# Designing a minibinder for a GIY-YIG nuclease family protein

The target is a GIY-YIG nuclease family protein from Pseudomonadota.

Target sequence: MTSETPGPKRTDGWVYVLSNPAWPGYVKVGSSLDARDRLRSYQTSSPFRDYTLECLVQVPDRRGFERSLHTALEGHRVGHTEWFRVHPQDVRNILNDMNKELP

Starting binder sequence: QRSRPYASIDLERRPRRPGEPPRVRLRYDPSARGLRNPRVRRQYEEYRRVLREHGIPPEVDIADLTPRQRRALRRFFSRFGMDALIEFLDQ

Modelled complex:
């Protein structure tokens, strides 16, 4: 259930897939209204600006799509985090399958 | 499937010779749903026009862009709210 205010509140946005060379074979999946501000925040938390954008997905319902992608990756989730033990290409394959589904 | 995407933008990293940074290929791939949305369709059509006007291949290797081509793509991404890509284009 969303607690967002109707009218001025947007549901569309971006789902992003990040990696970091310090942790090969892992990705982080999140969503944002403004992917630039979110990605800058991740770079601020890294001593060498190591985070890498693997892909960016424009969606009509960013939280719903993020949830769907998290569900598709659930078997690979690391603990209670938004990190998943998968290679970026595996995530791309999953995203391609999700993008090709018919109504 | 209200959550189906309008488009995806990939920064696919491909290996190179040892000691060289990976080759980064940018691909912008709208979905059928995205192309039915007038705002997303106009966005993609403008992207294709910029590529054509500046001689940029559809799956561009970022390292092969000239400064003029890079500025044209940077301007496009900024105009359409894709500033996150600008951040990583300069890495």
């Amino acid at each position: 259930m969303t607690s967002e205010t109707p009218g001025p509140k947007r549901t569309d946005g971006w789902v992003y897939v990040l990696s970091n060379p310090a942790w090969p074979g892992y990705v982080k999946v999140g969503s944002s209204l403004d992917a630039r501000d979110r990605l800058r925040s991740y770079q601020t938390s890294s001593p060498f600006r190591d985070y890498t954008l693997e892909c960016l997905v424009q969606v009509p319902d960013r939280r719903g799509f993020e949830r769907s992608l998290h569900t598709a990756l659930e078997g690979h989730r690391v603990g209670h985090t938004e990190w998943f033990r998968v290679h970026p290409q595996d995530v791309r394959n999953i995203l391609n399958d999700m993008n090709k589904e018919l109504p | 499937q209200r959550s189906r995407p309008y488009a995806s933008i990939d920064l696919e990293r491909r290996p190179r010779r040892p000691g060289e940074p990976p080759r980064v290929r940018l691909r912008y791939d709208p979905s059928a749903r995205g192309l039915r949305n007038p705002r997303v369709r106009r966005q993609y059509e403008e992207y294709r026009r910029v590529l054509r006007e500046h001689g940029i291949p559809p799956e561009v290797d970022i390292a092969d862009l000239t400064p003029r081509q890079r500025r044209a793509l940077r301007r496009f991404f900024s105009r359409f709210g894709m500033d996150a890509l600008i951040e990583f284009l300069d890495q």

All structures and binding effects described here are computed predictions, and none has been measured.

## Contacts scattered across the binding face

Round 1 incorporates Q43L, which is predicted to reduce affinity sharply. The binder's Gln43, in helix 2, hydrogen-bonds to the target's Gln58. Leucine has no polar group to continue that bond, but the variant cannot be placed reliably on the target, so the cause of so large a loss is uncertain.

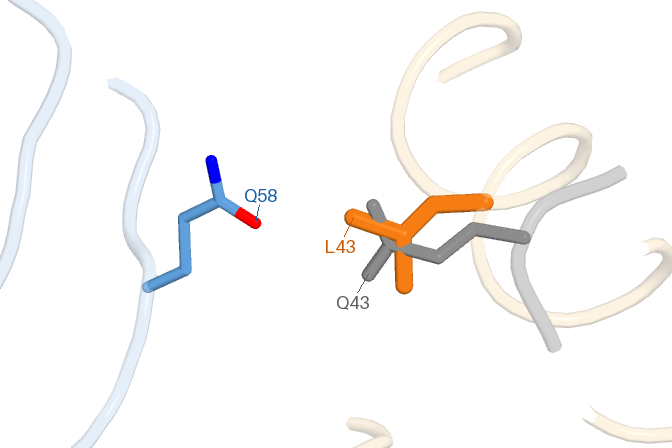
Q43L is shown near the target's Gln58, with the old side chain gray, the new one orange and target residues blue. Dashes in these pictures mark polar contacts in a single prediction; some don't hold up in repeat predictions, and the text doesn't count them.

In round 2, as long as S31P is included, the binder is expected to underperform the working design, still the starting sequence. Serine and proline at this loop position both just graze the target's Asn99. The binder's Arg33 gains hydrogen bonding to Asn99, while its Asp10 loses a salt bridge to the target's Arg92. The more rigid proline may shift the binder unfavorably.

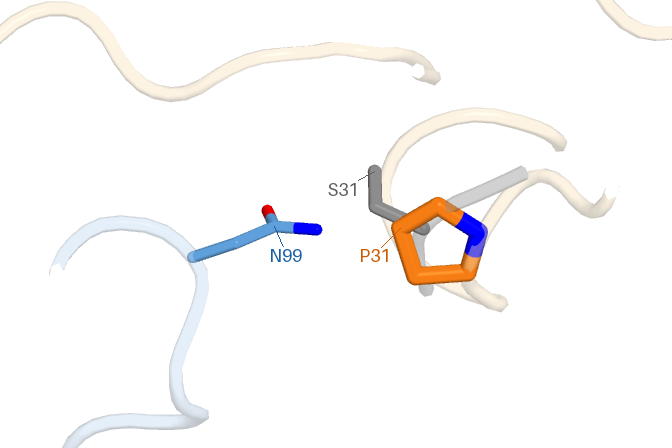
S31P is shown beside the target's Asn99.

The round 3 sequence, containing E87Y, binds more loosely in the prediction. The binder's Glu87, in helix 4, forms a salt bridge with the target's Arg49, whereas tyrosine rests against the target's Gln43. Nonpolar contact appears to be a poor exchange for a negative charge on this arginine-rich surface.

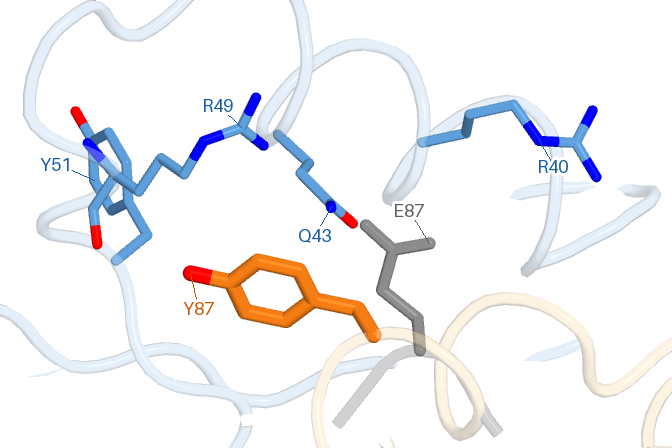
E87Y is shown with the target's Arg40, Gln43, Arg49 and Tyr51.

Carrying P5R and A84G, the round 4 design is predicted to be a weaker binder than the working design. The binder's Pro5, in the amino-terminal loop, nestles against the target's Val57, Val59, Phe65 and Asn99. Arginine hydrogen-bonds to Asn99 but gives up Val59 and Phe65. In helix 4, glycine lacks the methyl group with which Ala84 meets the target's Leu39. Either edit could be responsible.

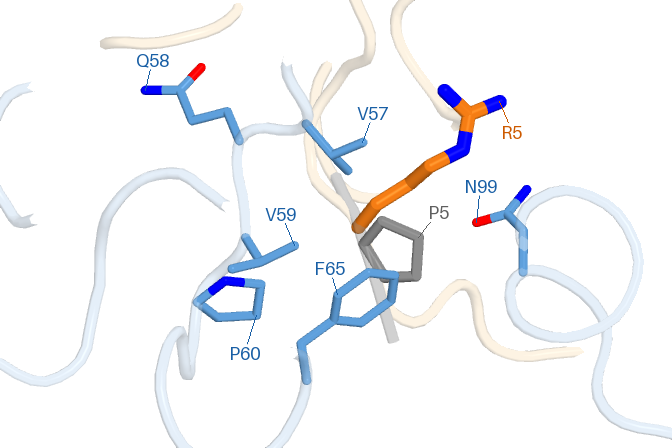
P5R is shown among the target's Val57, Val59, Phe65 and Asn99.

When round 5 puts S8P into the binder, predicted affinity falls steeply, and no dependable bound structure emerges. The binder's Ser8 only brushes the target's Leu56 and Val57, but it lies in strand 1, between residues whose backbones pair with the target's Gln58 and Leu56. Proline lacks an amide hydrogen and restricts backbone angles, so it probably distorts this pairing.

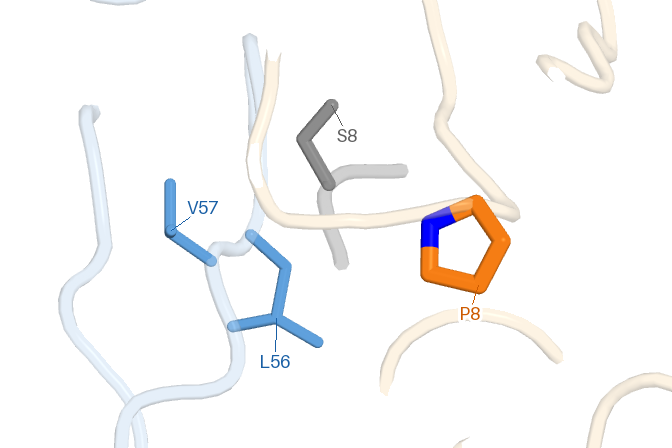
S8P, with the variant laid onto the earlier design's pose, is shown beside the target's Leu56 and Val57.

## The Trp14 patch and the amino-terminal loop

Incorporating M82L in round 6 is not expected to alter affinity appreciably, and the edit is not kept. Methionine and leucine at this helix 4 position both lie against the target's Trp14, which seems to accept either hydrophobic side chain. The bond between the binder's Gln43 and the target's Gln58 also disappears, suggesting that its loss alone does not explain round 1.

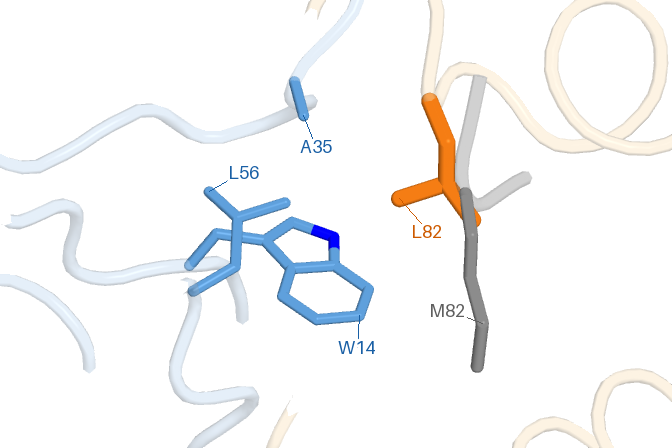
M82L is shown with the target's Trp14, Ala35 and Leu56.

With P5T included, the round 7 binder is predicted to outbind the working design, and it takes over that role. Threonine retains proline's contacts with the target's Val57, Val59, Phe65 and Asn99 and adds a hydrogen bond to Asn99. Arginine also bonded to Asn99, so the advantage may lie in doing so while preserving the nonpolar contacts. Nearby, the binder's Arg4 replaces its Ser3 against Phe65 and hydrogen-bonds to the target's Ser68.

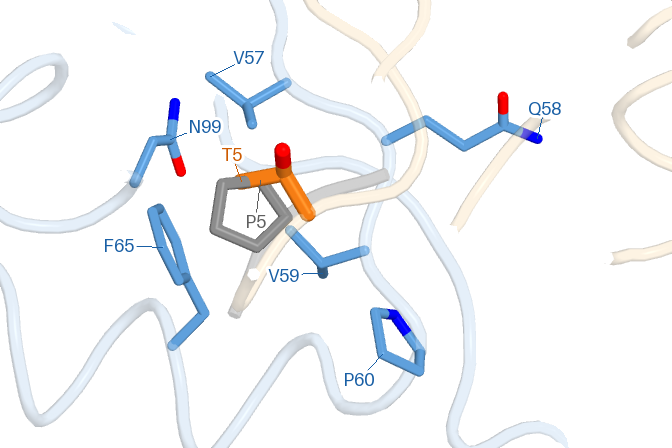
P5T is shown among the target's Val57, Val59, Phe65 and Asn99.

The round 8 sequence, containing M82L on the new Thr5 background, binds with essentially unchanged tightness in the model. Leucine again takes methionine's place against the target's Trp14, so the two look interchangeable. The working design retains Met82.

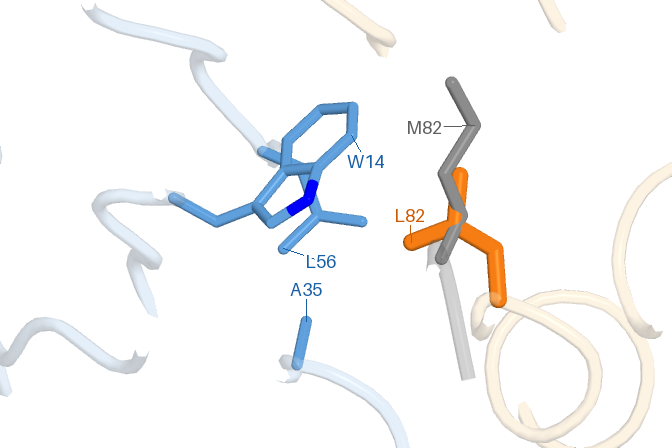
M82L is shown on the Thr5 background with the target's Trp14, Ala35 and Leu56.

## Strand 1 and the surface around Arg92

Carrying D10H, the round 9 design is predicted to be a stronger binder, and the edit is carried forward. The binder's Asp10 began with a salt bridge to the target's Arg92, but by now only skims Glu54, Cys55 and Arg92. Histidine lies against Cys55 and Arg92 and hydrogen-bonds to the latter. Its polar ring seems to fill the site better, even though the binder's Ile9 loses contact with the target's Trp14.

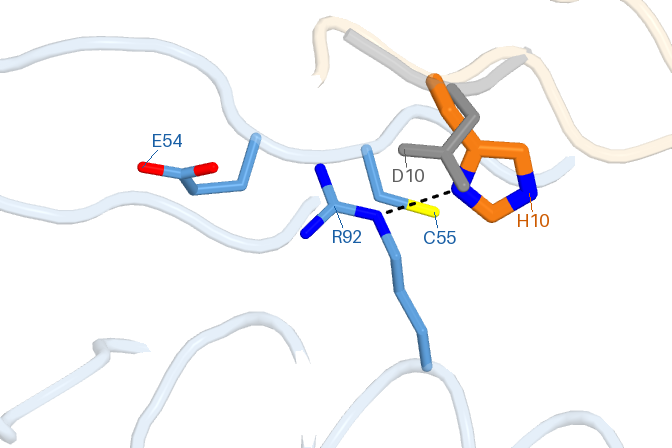
D10H is shown with the target's Glu54, Cys55 and Arg92.

When round 10 puts E12N into the binder, computed affinity falls. The binder's Glu12 lies along the target's Arg92 and forms a salt bridge with it. Asparagine keeps contact and makes a hydrogen bond, but is shorter and uncharged. The binder's His10 also loses its packing against Arg92, and its Leu11 a backbone bond to it, suggesting that Glu12 helps position this arginine.

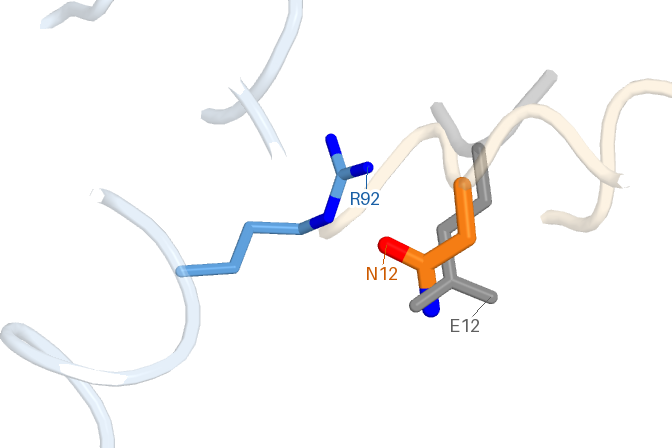
E12N is shown beside the target's Arg92.

Incorporating R13Y in round 11 is predicted to reduce affinity. The binder's Arg13 touches and hydrogen-bonds to the target's Thr52 and forms a salt bridge with Glu54. Tyrosine still touches Thr52 and bonds to the backbone of the target's Leu53, but cannot complement the charge of Glu54. That loss may explain the result, along with the binder's Glu12 no longer lying along Arg92.

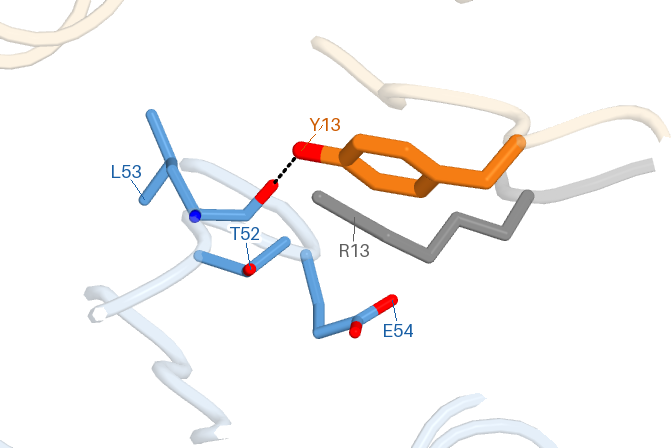
R13Y is shown with the target's Thr52, Leu53 and Glu54.

## Helix 4 and the neighboring strand

In round 12, as long as G81V is included, the binder is expected to underperform the working design. The binder's Gly81, in the loop before helix 4, scarcely reaches the target's Trp14, while valine sits against it. Salt bridges appear elsewhere, but the binder's Ala84 and Leu85 lose contact with the target's Ala35 and Leu53, respectively, and its His10 loses packing against Arg92. The branched side chain may displace the helix.

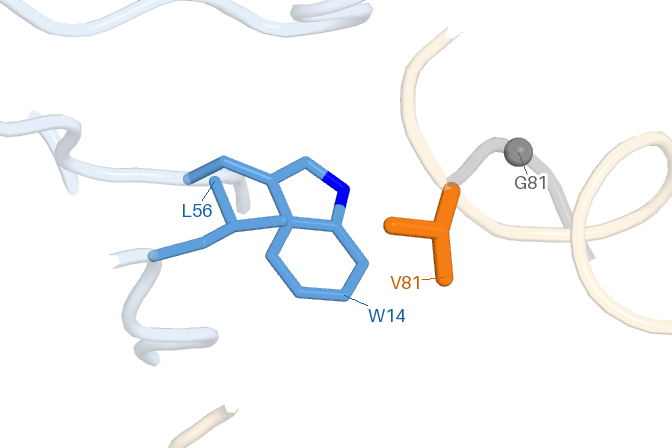
G81V, with the old binder laid onto the new pose, is shown near the target's Trp14 and Leu56.

The round 13 sequence, containing F88I, binds more loosely in the model. The binder's Phe88, in helix 4, covers the target's Leu39, Thr52 and Leu53. Isoleucine makes only glancing contact with the last two. Both side chains are hydrophobic, so the reach and breadth of the ring are probably what matter.

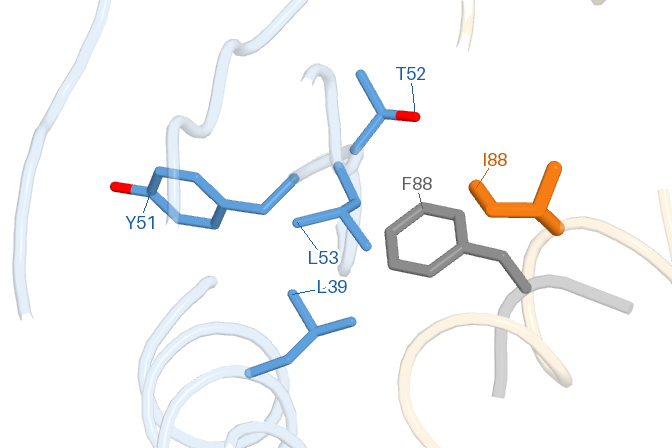
F88I is shown with the target's Leu39, Tyr51, Thr52 and Leu53.

Carrying E12D in strand 1, the round 14 design is predicted to be a weaker binder. Aspartate keeps the negative charge of the binder's Glu12, but is one methylene shorter and loses both the salt bridge and close packing with the target's Arg92. Together with round 10, this suggests that charge helps here only on a side chain long enough to deliver it.

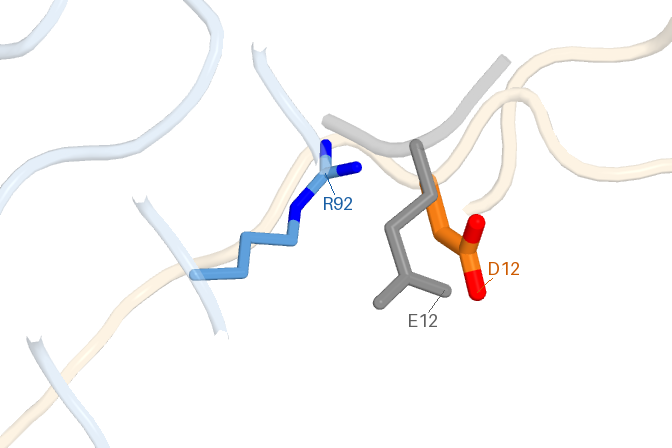
E12D is shown beside the target's Arg92.

When round 15 puts H10S and Q43N into the binder, predicted affinity falls. Serine at binder position 10 loses histidine's hold on the target's Arg92 and only skims Glu54 and Cys55. Asparagine at binder position 43 loses glutamine's bond to the target's Gln58 and finds no lasting partner. Both replacements seem too short, but their effects cannot be separated.

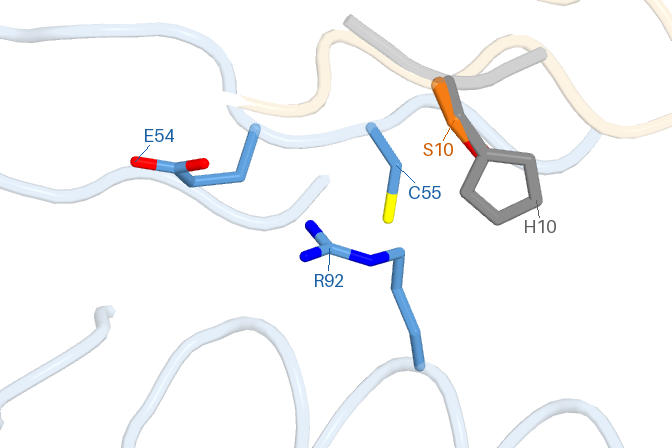
H10S is shown with the target's Glu54, Cys55 and Arg92.

Incorporating L85R in round 16 is expected to reduce affinity. The binder's Leu85, in helix 4, fits against the target's Leu53 and Leu56, whereas arginine merely grazes Leu53. The binder's Ala84 and Phe88 also lose contact with the target's Ala35 and Leu39, respectively. A long, charged side chain probably suits this nonpolar patch poorly and unsettles its neighbors.

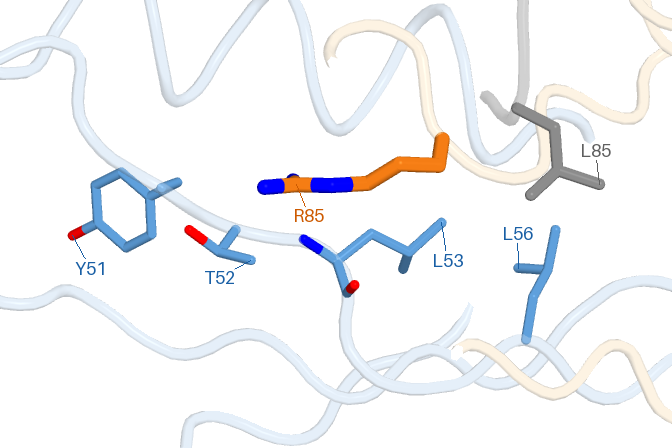
L85R is shown with the target's Tyr51, Thr52, Leu53 and Leu56.

With E87L and F88Y included, the round 17 binder is predicted to underperform the working design. The binder's Glu87 now forms its salt bridge with the target's Arg40, which leucine cannot do. Tyr88 keeps phenylalanine's contacts with the target's Thr52 and Leu53 and bonds to the Leu53 backbone, but loses Leu39. The loss of charge echoes round 3, although neither edit can be blamed alone.

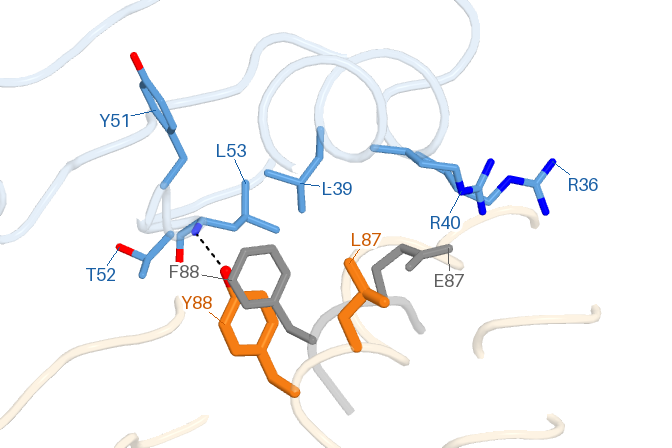
E87L and F88Y are shown with the target's Arg36, Leu39, Arg40, Thr52 and Leu53.

## Around the target's carboxy-terminal helix

The round 18 sequence, containing T5Y and M82L, binds more tightly in the prediction, and both edits enter the working design. The binder's Tyr5 keeps threonine's contacts with the target's Val57, Phe65 and Asn99, gives up Val59, and reaches Leu95, hydrogen-bonding to its backbone. The binder's Leu82 has only slight contact with the target's Trp14 and Leu56. Because M82L alone made little difference in earlier designs, tyrosine is the likelier source of the gain, perhaps by pairing a broad ring with a well-placed hydroxyl.

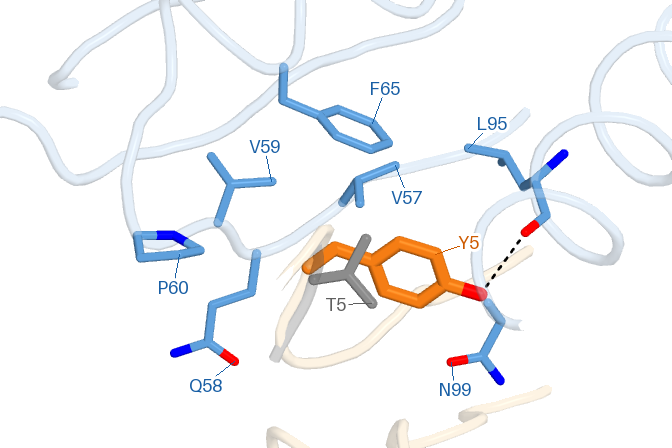
T5Y is shown among the target's Val57, Val59, Phe65, Leu95 and Asn99.

Carrying R36A, the round 19 design is predicted to bind much like the working design, and the edit is not kept. The binder's Arg36, in helix 1, forms a salt bridge with the target's Glu101, while alanine makes no persistent contact. This pair, near the end of the target chain, may be too exposed or mobile to contribute much.

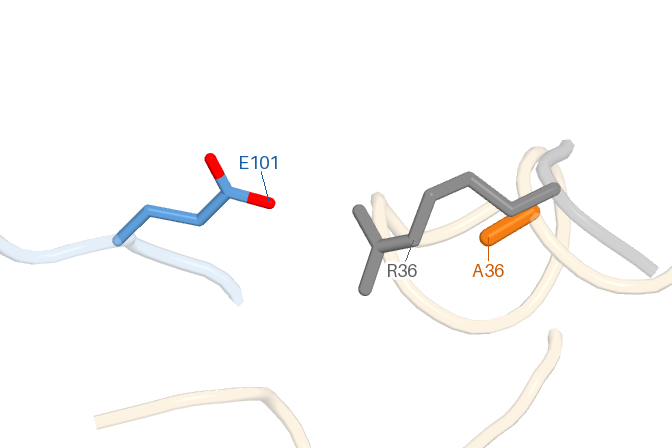
R36A is shown near the target's Glu101.

## What the predictions favor against this target

The best design comes from round 18 and differs from the start by P5Y, D10H and M82L. Its interface is modelled with confidence, and its predicted binding is far stronger than that of the starting design.

Final binder sequence: QRSRYYASIHLERRPRRPGEPPRVRLRYDPSARGLRNPRVRRQYEEYRRVLREHGIPPEVDIADLTPRQRRALRRFFSRFGLDALIEFLDQ

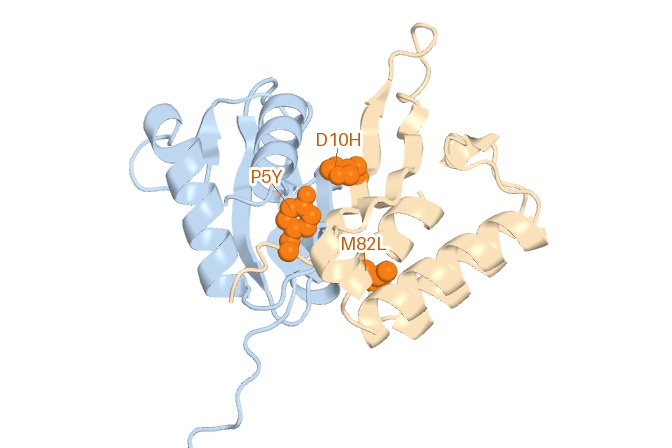
The whole final complex is shown with the target pale blue, the binder pale orange and the side chains that differ from the start as orange spheres.

The predictions favor a binder whose strand 1 pairs, backbone to backbone, with the target's Glu54, Leu56 and Gln58. Just before that strand, binder position 5 does best with a side chain that combines nonpolar contact around the target's Val57 and Phe65 with a hydrogen bond, as threonine and, apparently better, tyrosine do. Along the strand, histidine at 10 and glutamate at 12 suit the target's Arg92, while arginine at 13 is preferred to tyrosine near the target's Thr52 and Glu54.

On helix 4, the predictions favor leucine at 85 and phenylalanine at 88 against the target's nonpolar surface around Leu53 and Leu56, with glutamate at 87 facing its arginines. Glutamine is the safest choice at binder position 43. Position 82 accepts methionine or leucine, and the salt bridge from binder position 36 appears dispensable.

The binder edits to avoid, by these predictions, are proline at 8 or 31, leucine at 43, valine at 81, arginine at 85, removal of the charge at 87, and shorter side chains at 12 or 88. A new contact is not enough by itself, since several variants gain one and still lose predicted affinity as established contacts slip away.